The target is a DUF6504 domain-containing protein from Bacillota, and the chain shown may be only one domain of it.

Target sequence: MTHEDRKDRVTGSGIQGKPLQSRFIGSPVKVEYSQEPGYKRPLTLSWDGQEAAVSEVISRWDDWGFGATPPKRRHWWQRRHRTYYRVKTADGRTFELYYDRSRREWFLTREILGS

The binder is a 77-residue minibinder built from three helices.

Starting binder: QYVSRAQLIAAVESFIRRIRAHGNAAPESVTLWVLAQDILYPLRHFPLSQEDLRDMRADLRRYRREFRRLLERARQQ

The predicted pose of the binder on its target:
Amino acid sequence: MTHEDRKDRVTGSGIQGKPLQSRFIGSPVKVEYSQEPGYKRPLTLSWDGQEAAVSEVISRWDDWGFGATPPKRRHWWQRRHRTYYRVKTADGRTFELYYDRSRREWFLTREILGS
Amino acid sequence: QYVSRAQLIAAVESFIRRIRAHGNAAPESVTLWVLAQDILYPLRHFPLSQEDLRDMRADLRRYRREFRRLLERARQQ
Repeated sequence: MTHEDRKDRVTGSGIQGKPLQSRFIGSPVKVEYSQEPGYKRPLTLSWDGQEAAVSEVISRWDDWGFGATPPKRRHWWQRRHRTYYRVKTADGRTFELYYDRSRREWFLTREILGS
Repeated sequence: QYVSRAQLIAAVESFIRRIRAHGNAAPESVTLWVLAQDILYPLRHFPLSQEDLRDMRADLRRYRREFRRLLERARQQ
């Protein structure tokens, strides 16, 4: 049940009937991780002089390809190649971040509120 | 029509700063922030044709219109 949250993964929109409350961050983030088969498991987040230990990976999903862009309008720089994570930190906060596989960089997008 | 790479980089960076400044008023703008990052990286690091630069500029203009629309909707609520 809590492991499959397909409607929330790519748009940032809330689940049907309730808007997802969140606080915008928009920052590069340094992530210490454990390399697992097929994905990186975040362990520590560091950004803007802050540090937070990851206690749980709530969900993970890939954003690959061109999305809804029609084939004839696709450019090589539009290709998405990233993995999103929603994580809980030891201090009880919930964050959304992604790893961009082409850049090999991590970005912290927002804090999810009301959990 | 010539598109300056340096001017386009500056325009994308300005848009990213604007989203950071106003993003909590329209939380759906996180998607636009991600899309702006997707333009900024290749713009900084790869050779790009004038056709590529024109298309990136067109995308940036579209993202800016959407962001303005999101802010207007948030203000009316």

Every structure here is a computed model, and each reported effect on binding comes from a calculation, not an experiment.

In the starting model, binder helix 1 and the loop after it meet the target's Phe24: Ile19 and Arg20 lie against it, and Asn24 hydrogen-bonds to its backbone. Helix 2 runs across the target's strands, with Val30 and Trp33 also near Phe24, Val34 on Tyr98, and Asp38 forming salt bridges with Arg82 and Arg103. Farther along, binder Pro42, Phe46, Leu48 and Met56 cover the target's Trp76 and Trp77, while Asp55 hydrogen-bonds to His75. This design is the first current lead.

### Trial 1: helix 3, position 64

What happens with R64I, on helix 3? Arg64 has no lasting contact with the target, so the mutation swaps a charged side chain for a greasy one away from the interface.

Result: the predicted effect is neutral, and the current lead stays. Ile64 touches nothing on the target either, which probably explains the indifference.

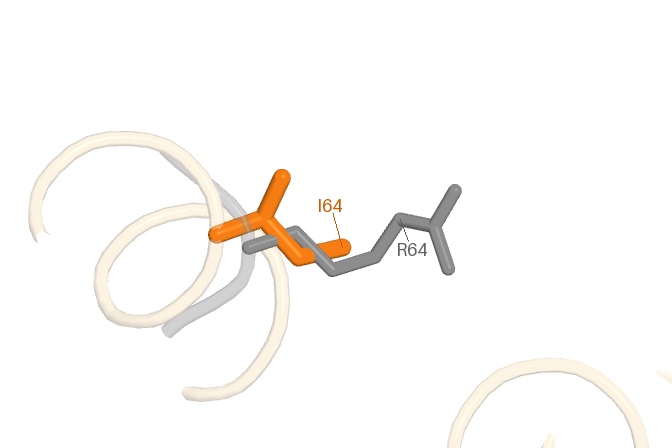
Close-up of R64I, with the old side chain gray and the new one orange; no target residue, which would be blue, is close enough to be drawn. Throughout, dashed lines are the polar contacts of just the one model drawn; the text follows the consensus of the predictions, so the two can differ.

### Trial 2: the first loop and helix 2

Can the interface take two larger side chains at once, G23L + Q37W? Gly23, in the loop after helix 1, only grazes the target's Phe24. Gln37, on helix 2, uses its backbone to hydrogen-bond with Arg103.

Result: the variant scores far below the current lead, which is kept. The model no longer settles on a reliable placement, so no new contacts can be read. Added bulk may be the problem, but the pair does not say where.

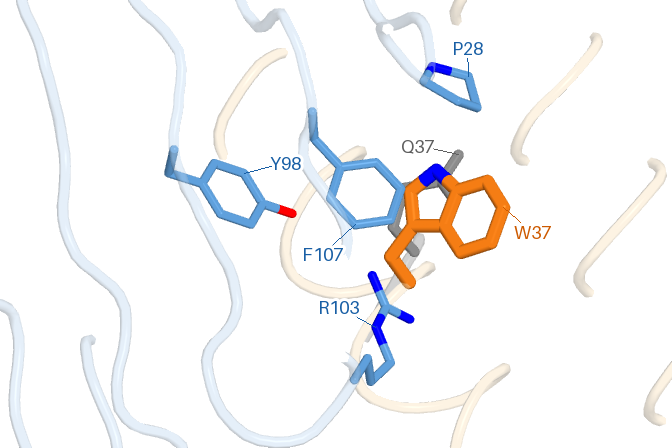
Close-up of Q37W with the target's Pro28, Tyr98, Arg103 and Phe107.

### Trial 3: position 37 alone

What does Q37W do by itself? The current lead still has Gln37, with its backbone hydrogen bond to Arg103.

Result: no real change is predicted, and the lead stands. Trp37 makes only slight contact with Arg103, and the backbone bond is gone, so that bond seems to matter little. Trp37 alone does not account for the previous collapse; Leu23, alone or in combination, is the likelier source.

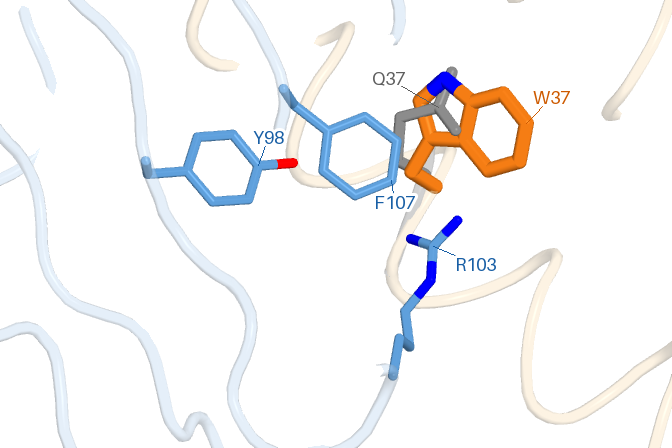
Close-up of Q37W as a single mutation, with the target's Tyr98, Arg103 and Phe107.

### Trial 4: two greasy contacts

How much depends on the exact side chains in V30H + M56F? Val30, on helix 2, touches the target's Phe24 and Thr109. Met56, on helix 3, covers Trp77.

Result: the modelled interaction gets weaker, and the variant is set aside. His30 keeps Phe24 but trades Thr109 for Arg110, while Phe56 leaves Trp77 and just reaches Gln78. Losing the Trp77 contact may contribute, though the two mutations cannot be separated.

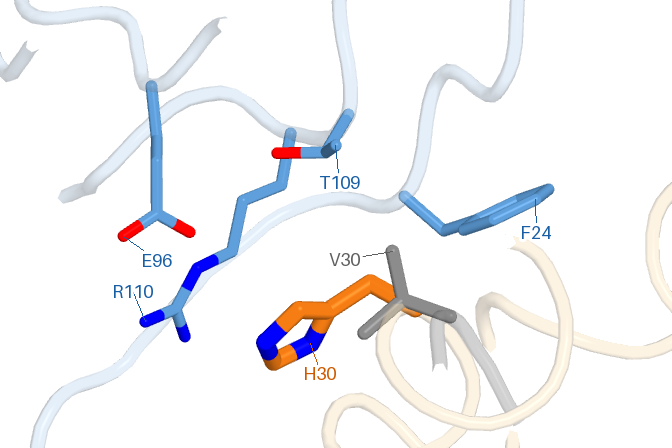
Close-up of V30H with the target's Phe24, Glu96, Thr109 and Arg110.

### Trial 5: helix 2 and the second loop

Would S29I + F46Y help or hurt? Ser29, on helix 2, lightly brushes the target's Phe24. Phe46, in the loop before helix 3, lies against Trp76.

Result: a large predicted gain. This variant becomes the current lead, and both mutations carry forward. Ile29 has no lasting contact, while Tyr46 stays on Trp76, as an aromatic ring can. Nearby, Glu51 now meets His75. The contacts do not show which mutation matters more.

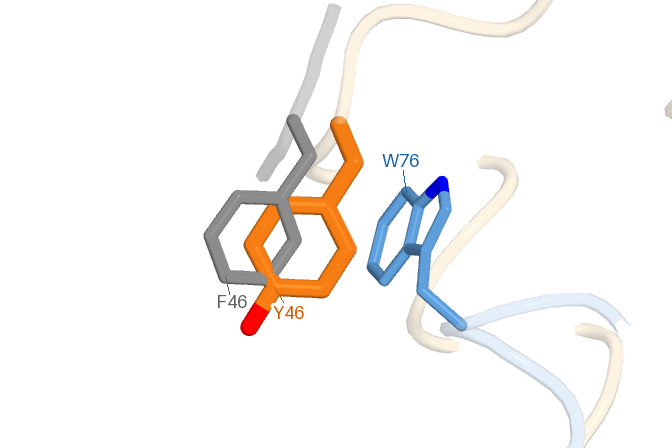
Close-up of F46Y with the target's Trp76.

### Trial 6: helix 1 and the acid on helix 2

Can the new lead accept I19T + D38F? Ile19, on helix 1, rests on the target's Phe24. Asp38, on helix 2, forms a salt bridge with Arg82, although the like-charged Asp100 is close.

Result: the variant scores far below the lead, which remains. No dependable placement emerges. Phe38 cannot supply the negative charge that pairs with Arg82, a plausible cause, but Thr19 changed too.

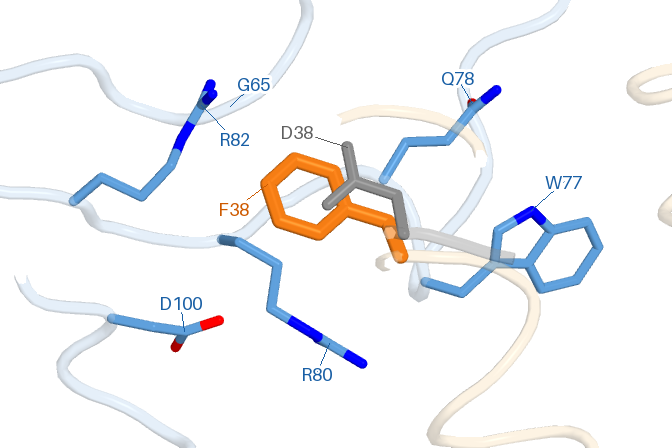
Close-up of D38F with the target's Gly65, Trp77, Gln78, Arg80, Arg82 and Asp100.

### Trial 7: two polar positions

What if an aromatic ring replaces one polar residue and a positive charge another, as in R20Y + Q37K? Arg20, on helix 1, lies on the target's Phe24 and hydrogen-bonds to the backbone of Ile25 and Gly26. Gln37 makes light contact with Tyr98 and Arg103.

Result: the predicted effect is negative, so the lead holds. Tyr20 keeps Phe24 and the bond to Gly26 but not the one to Ile25; Lys37 rests on Phe107. Bringing another positive charge near Arg103 may be unfavorable, but the pair leaves this open.

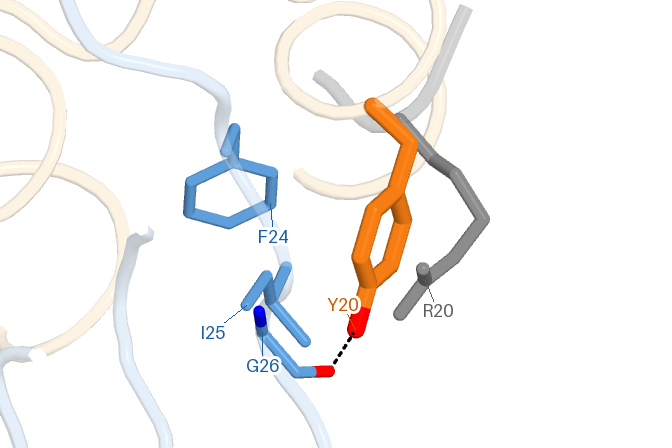
Close-up of R20Y with the target's Phe24, Ile25 and Gly26.

### Trial 8: the start of helix 3

Is the side chain at position 51 needed? E51G removes Glu51, which lies against the target's His75 in the current lead.

Result: the score is about level with the lead, which stays in place. Gly51 makes no lasting contact, and neighboring Asp52 loses its hydrogen bond to His75. These contacts therefore appear to add little to the predicted binding.

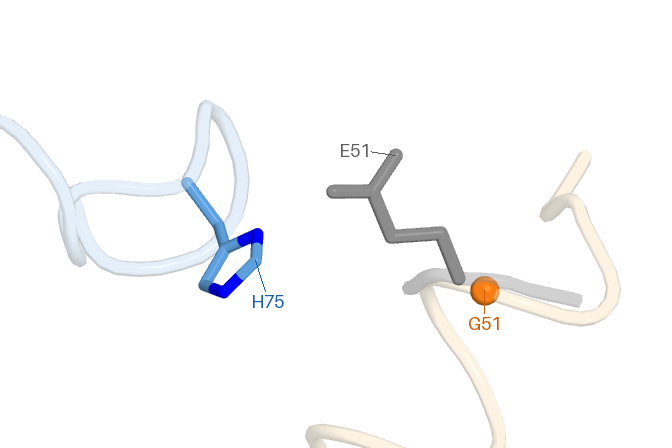
Close-up of E51G with the target's His75.

### Trial 9: the end of helix 2

Does a new acid beside an arginine pay off in Y41D + P42L? Tyr41 lies on the target's Arg103, and Pro42 on Trp77.

Result: a predicted loss, and no change of lead. Asp41 does form a salt bridge with Arg103, and Leu42 still covers Trp77. Gaining an opposite-charge pair is not enough here, and the contacts do not clearly explain why.

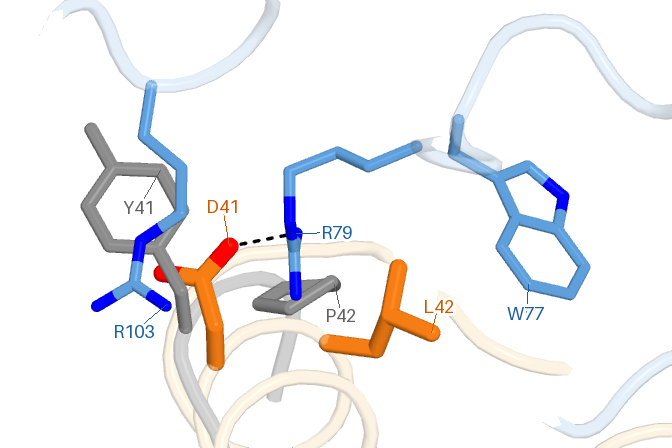
Close-up of Y41D + P42L with the target's Trp77, Arg79 and Arg103.

### Trial 10: position 38 alone

Must residue 38 carry a charge, or is being polar enough? D38N tests a neutral side chain of similar size in place of Asp38, the partner of the target's Arg82.

Result: the modelled interaction gets much weaker, and Asp38 is retained. Asn38 still hydrogen-bonds to Arg82, but the salt bridge is gone and the whole binder settles differently, with Pro42 off Trp77. The missing negative charge is the likely reason.

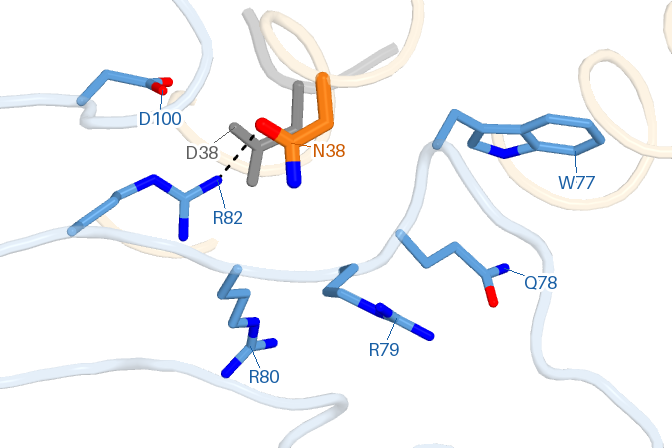
Close-up of D38N with the target's Trp77, Gln78, Arg79, Arg80, Arg82 and Asp100.

### Trial 11: the second loop and helix 3

How does Y46L + D55P fare? Tyr46 lies on the target's Trp76. Asp55, on helix 3, hydrogen-bonds to His75 and touches both His75 and Trp77.

Result: the variant scores below the lead, which survives. Leu46 still meets Trp76, and Pro55 still touches His75 and Trp77, but the hydrogen bond is lost and the binder shifts. Proline's inability to replace that side-chain bond may contribute; the share of each mutation is unknown.

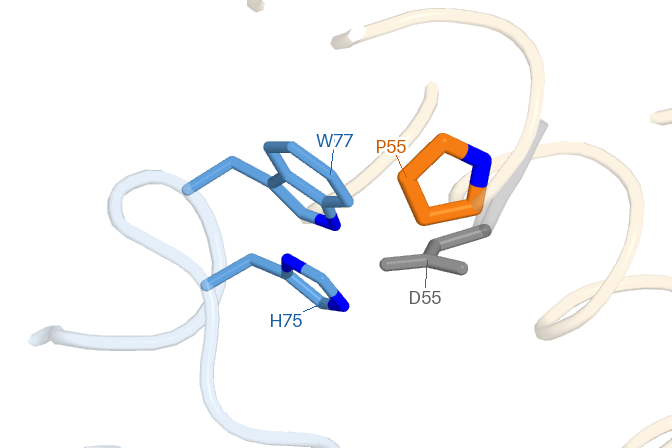
Close-up of D55P with the target's His75 and Trp77.

### Trial 12: position 56 alone

What is the Met56 side chain worth? M56G strips it away, along with whatever it offers the target's Trp77.

Result: a large predicted loss, so Met56 stays. Gly56 reaches nothing on the target, and the binder moves to a different placement. Losing a sizeable greasy side chain beside Trp77 probably explains much of this.

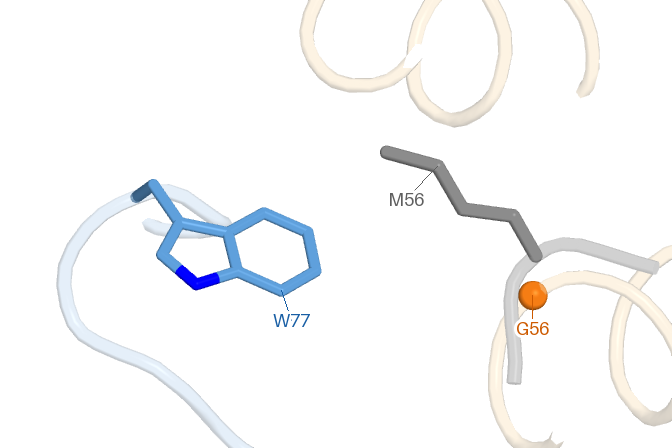
Close-up of M56G with the target's Trp77.

### Trial 13: position 20 alone

Can one positive residue stand in for another? R20K replaces Arg20, which touches the target's Phe24 and hydrogen-bonds to the backbone of Ile25 and Gly26.

Result: the predicted effect is close to nil, and the lead is unchanged. Lys20 keeps Phe24 and the bond to Gly26, losing only the one to Ile25. The shared charge and long side chain probably make the swap tolerable.

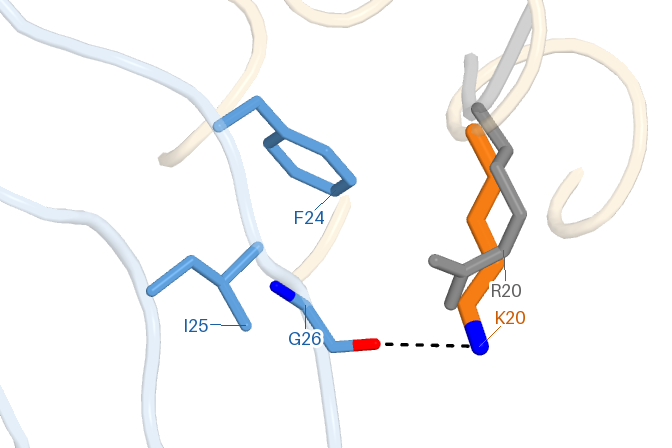
Close-up of R20K with the target's Phe24, Ile25 and Gly26.

### Trial 14: two positions on helix 2

Would more reach help in P27N + V34W? Pro27 comes just within range of the target's Ser22 and Arg110, while Val34 rests on Tyr98.

Result: the variant falls far below the lead and is dropped. Asn27 gains a hydrogen bond to Arg110, and Trp34 touches Tyr84 as well as Tyr98, yet the binder shifts and Val30 leaves Phe24. Trp34 may be too bulky for this spot, but the pair does not prove it.

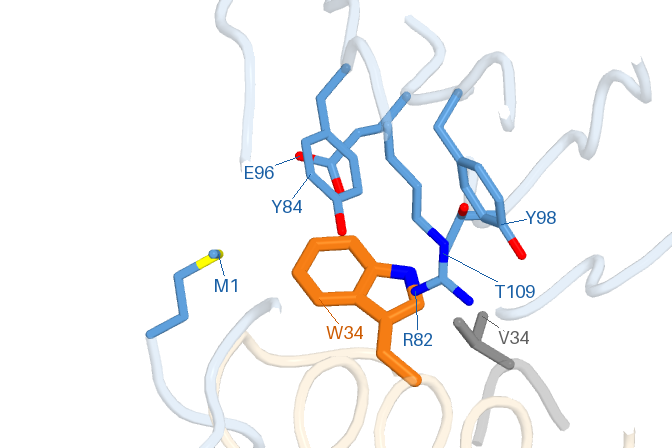
Close-up of V34W with the target's Met1, Arg82, Tyr84, Glu96, Tyr98 and Thr109.

### Trial 15: helix 3, position 59

What does one extra carbon do? D59E keeps the negative charge but lengthens the side chain. Asp59 only skims the target's Trp77 and Gln78.

Result: the predicted effect is positive, and this variant becomes the current lead. Glu59 forms a salt bridge with Arg73, lies on Trp77 and hydrogen-bonds to Gln78. Its longer reach is the likely reason.

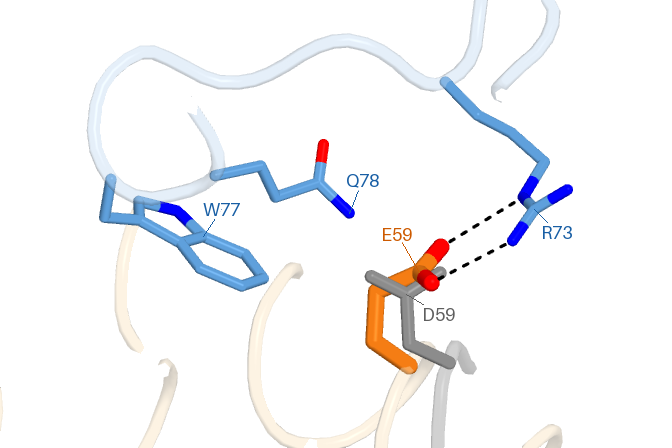
Close-up of D59E with the target's Arg73, Trp77 and Gln78.

### Trial 16: the first loop, position 26

Does a small polar change matter where there is no contact? A26S alters Ala26, in the loop before helix 2, which has no lasting contact with the target.

Result: the modelled interaction gets weaker, and Ala26 is kept. Ser26 just meets Arg110, while Asn24 loses its hydrogen bond to the backbone of Phe24 and Ala25 moves onto Phe24. The contacts record this rearrangement without explaining what drives it.

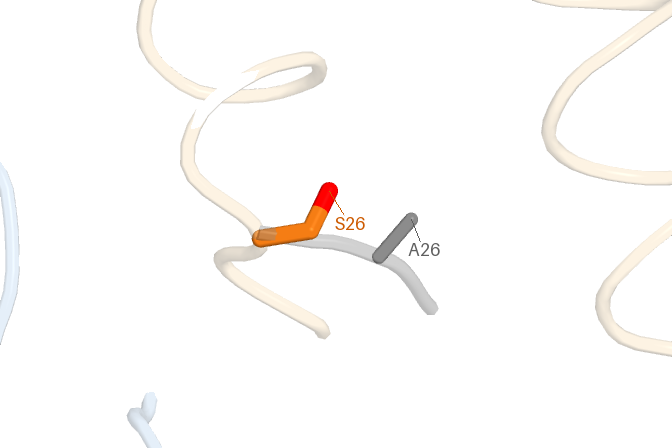
Close-up of A26S, with the old binder laid onto the new pose; no target residue is close enough to be drawn.

### The final design

The overall best is the lead from Trial 15, carrying S29I + F46Y + D59E. Its predicted gain over the start is large.

Final binder: QYVSRAQLIAAVESFIRRIRAHGNAAPEIVTLWVLAQDILYPLRHYPLSQEDLRDMRAELRRYRREFRRLLERARQQ

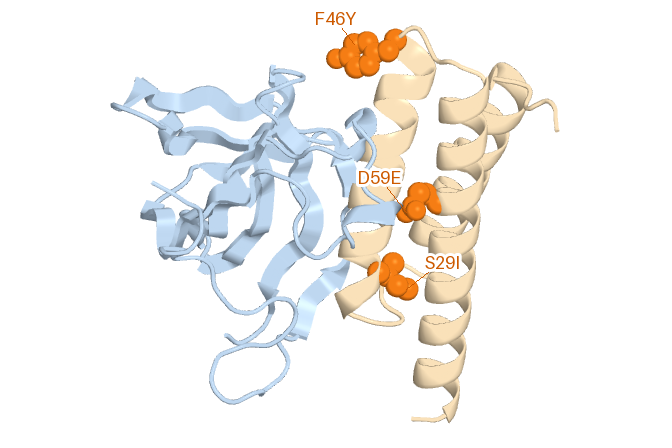
The whole final complex, target pale blue and binder pale orange, with the side chains that differ from the start as orange spheres.

### What this target wants from a binder

The predictions favor negative charge facing the target's arginines, at the right places. Asp38 is the clearest case: neutral Asn38 alone costs a great deal. Glu59 reaches Arg73 where Asp59 does not. Yet Asp41, tested with Leu42, shows that a new salt bridge does not guarantee a gain.

They also favor greasy or aromatic cover over Trp76 and Trp77. Met56 matters on its own, and Tyr46 belongs to the favored pair with Ile29, though its separate value is unknown. Around Phe24, the final model relies on Ile19, Arg20, Val30 and Trp33; position 20 accepts Lys, while Trp33 is never tested.

Some positions look forgiving: 64 accepts Ile, 51 accepts Gly, and 37 accepts Trp in the starting design. The predictions advise against removing the charge at 38 or the side chain at 56, and against Ser at 26. They also urge caution with bulk at 23 and 34, where the evidence comes from paired mutations.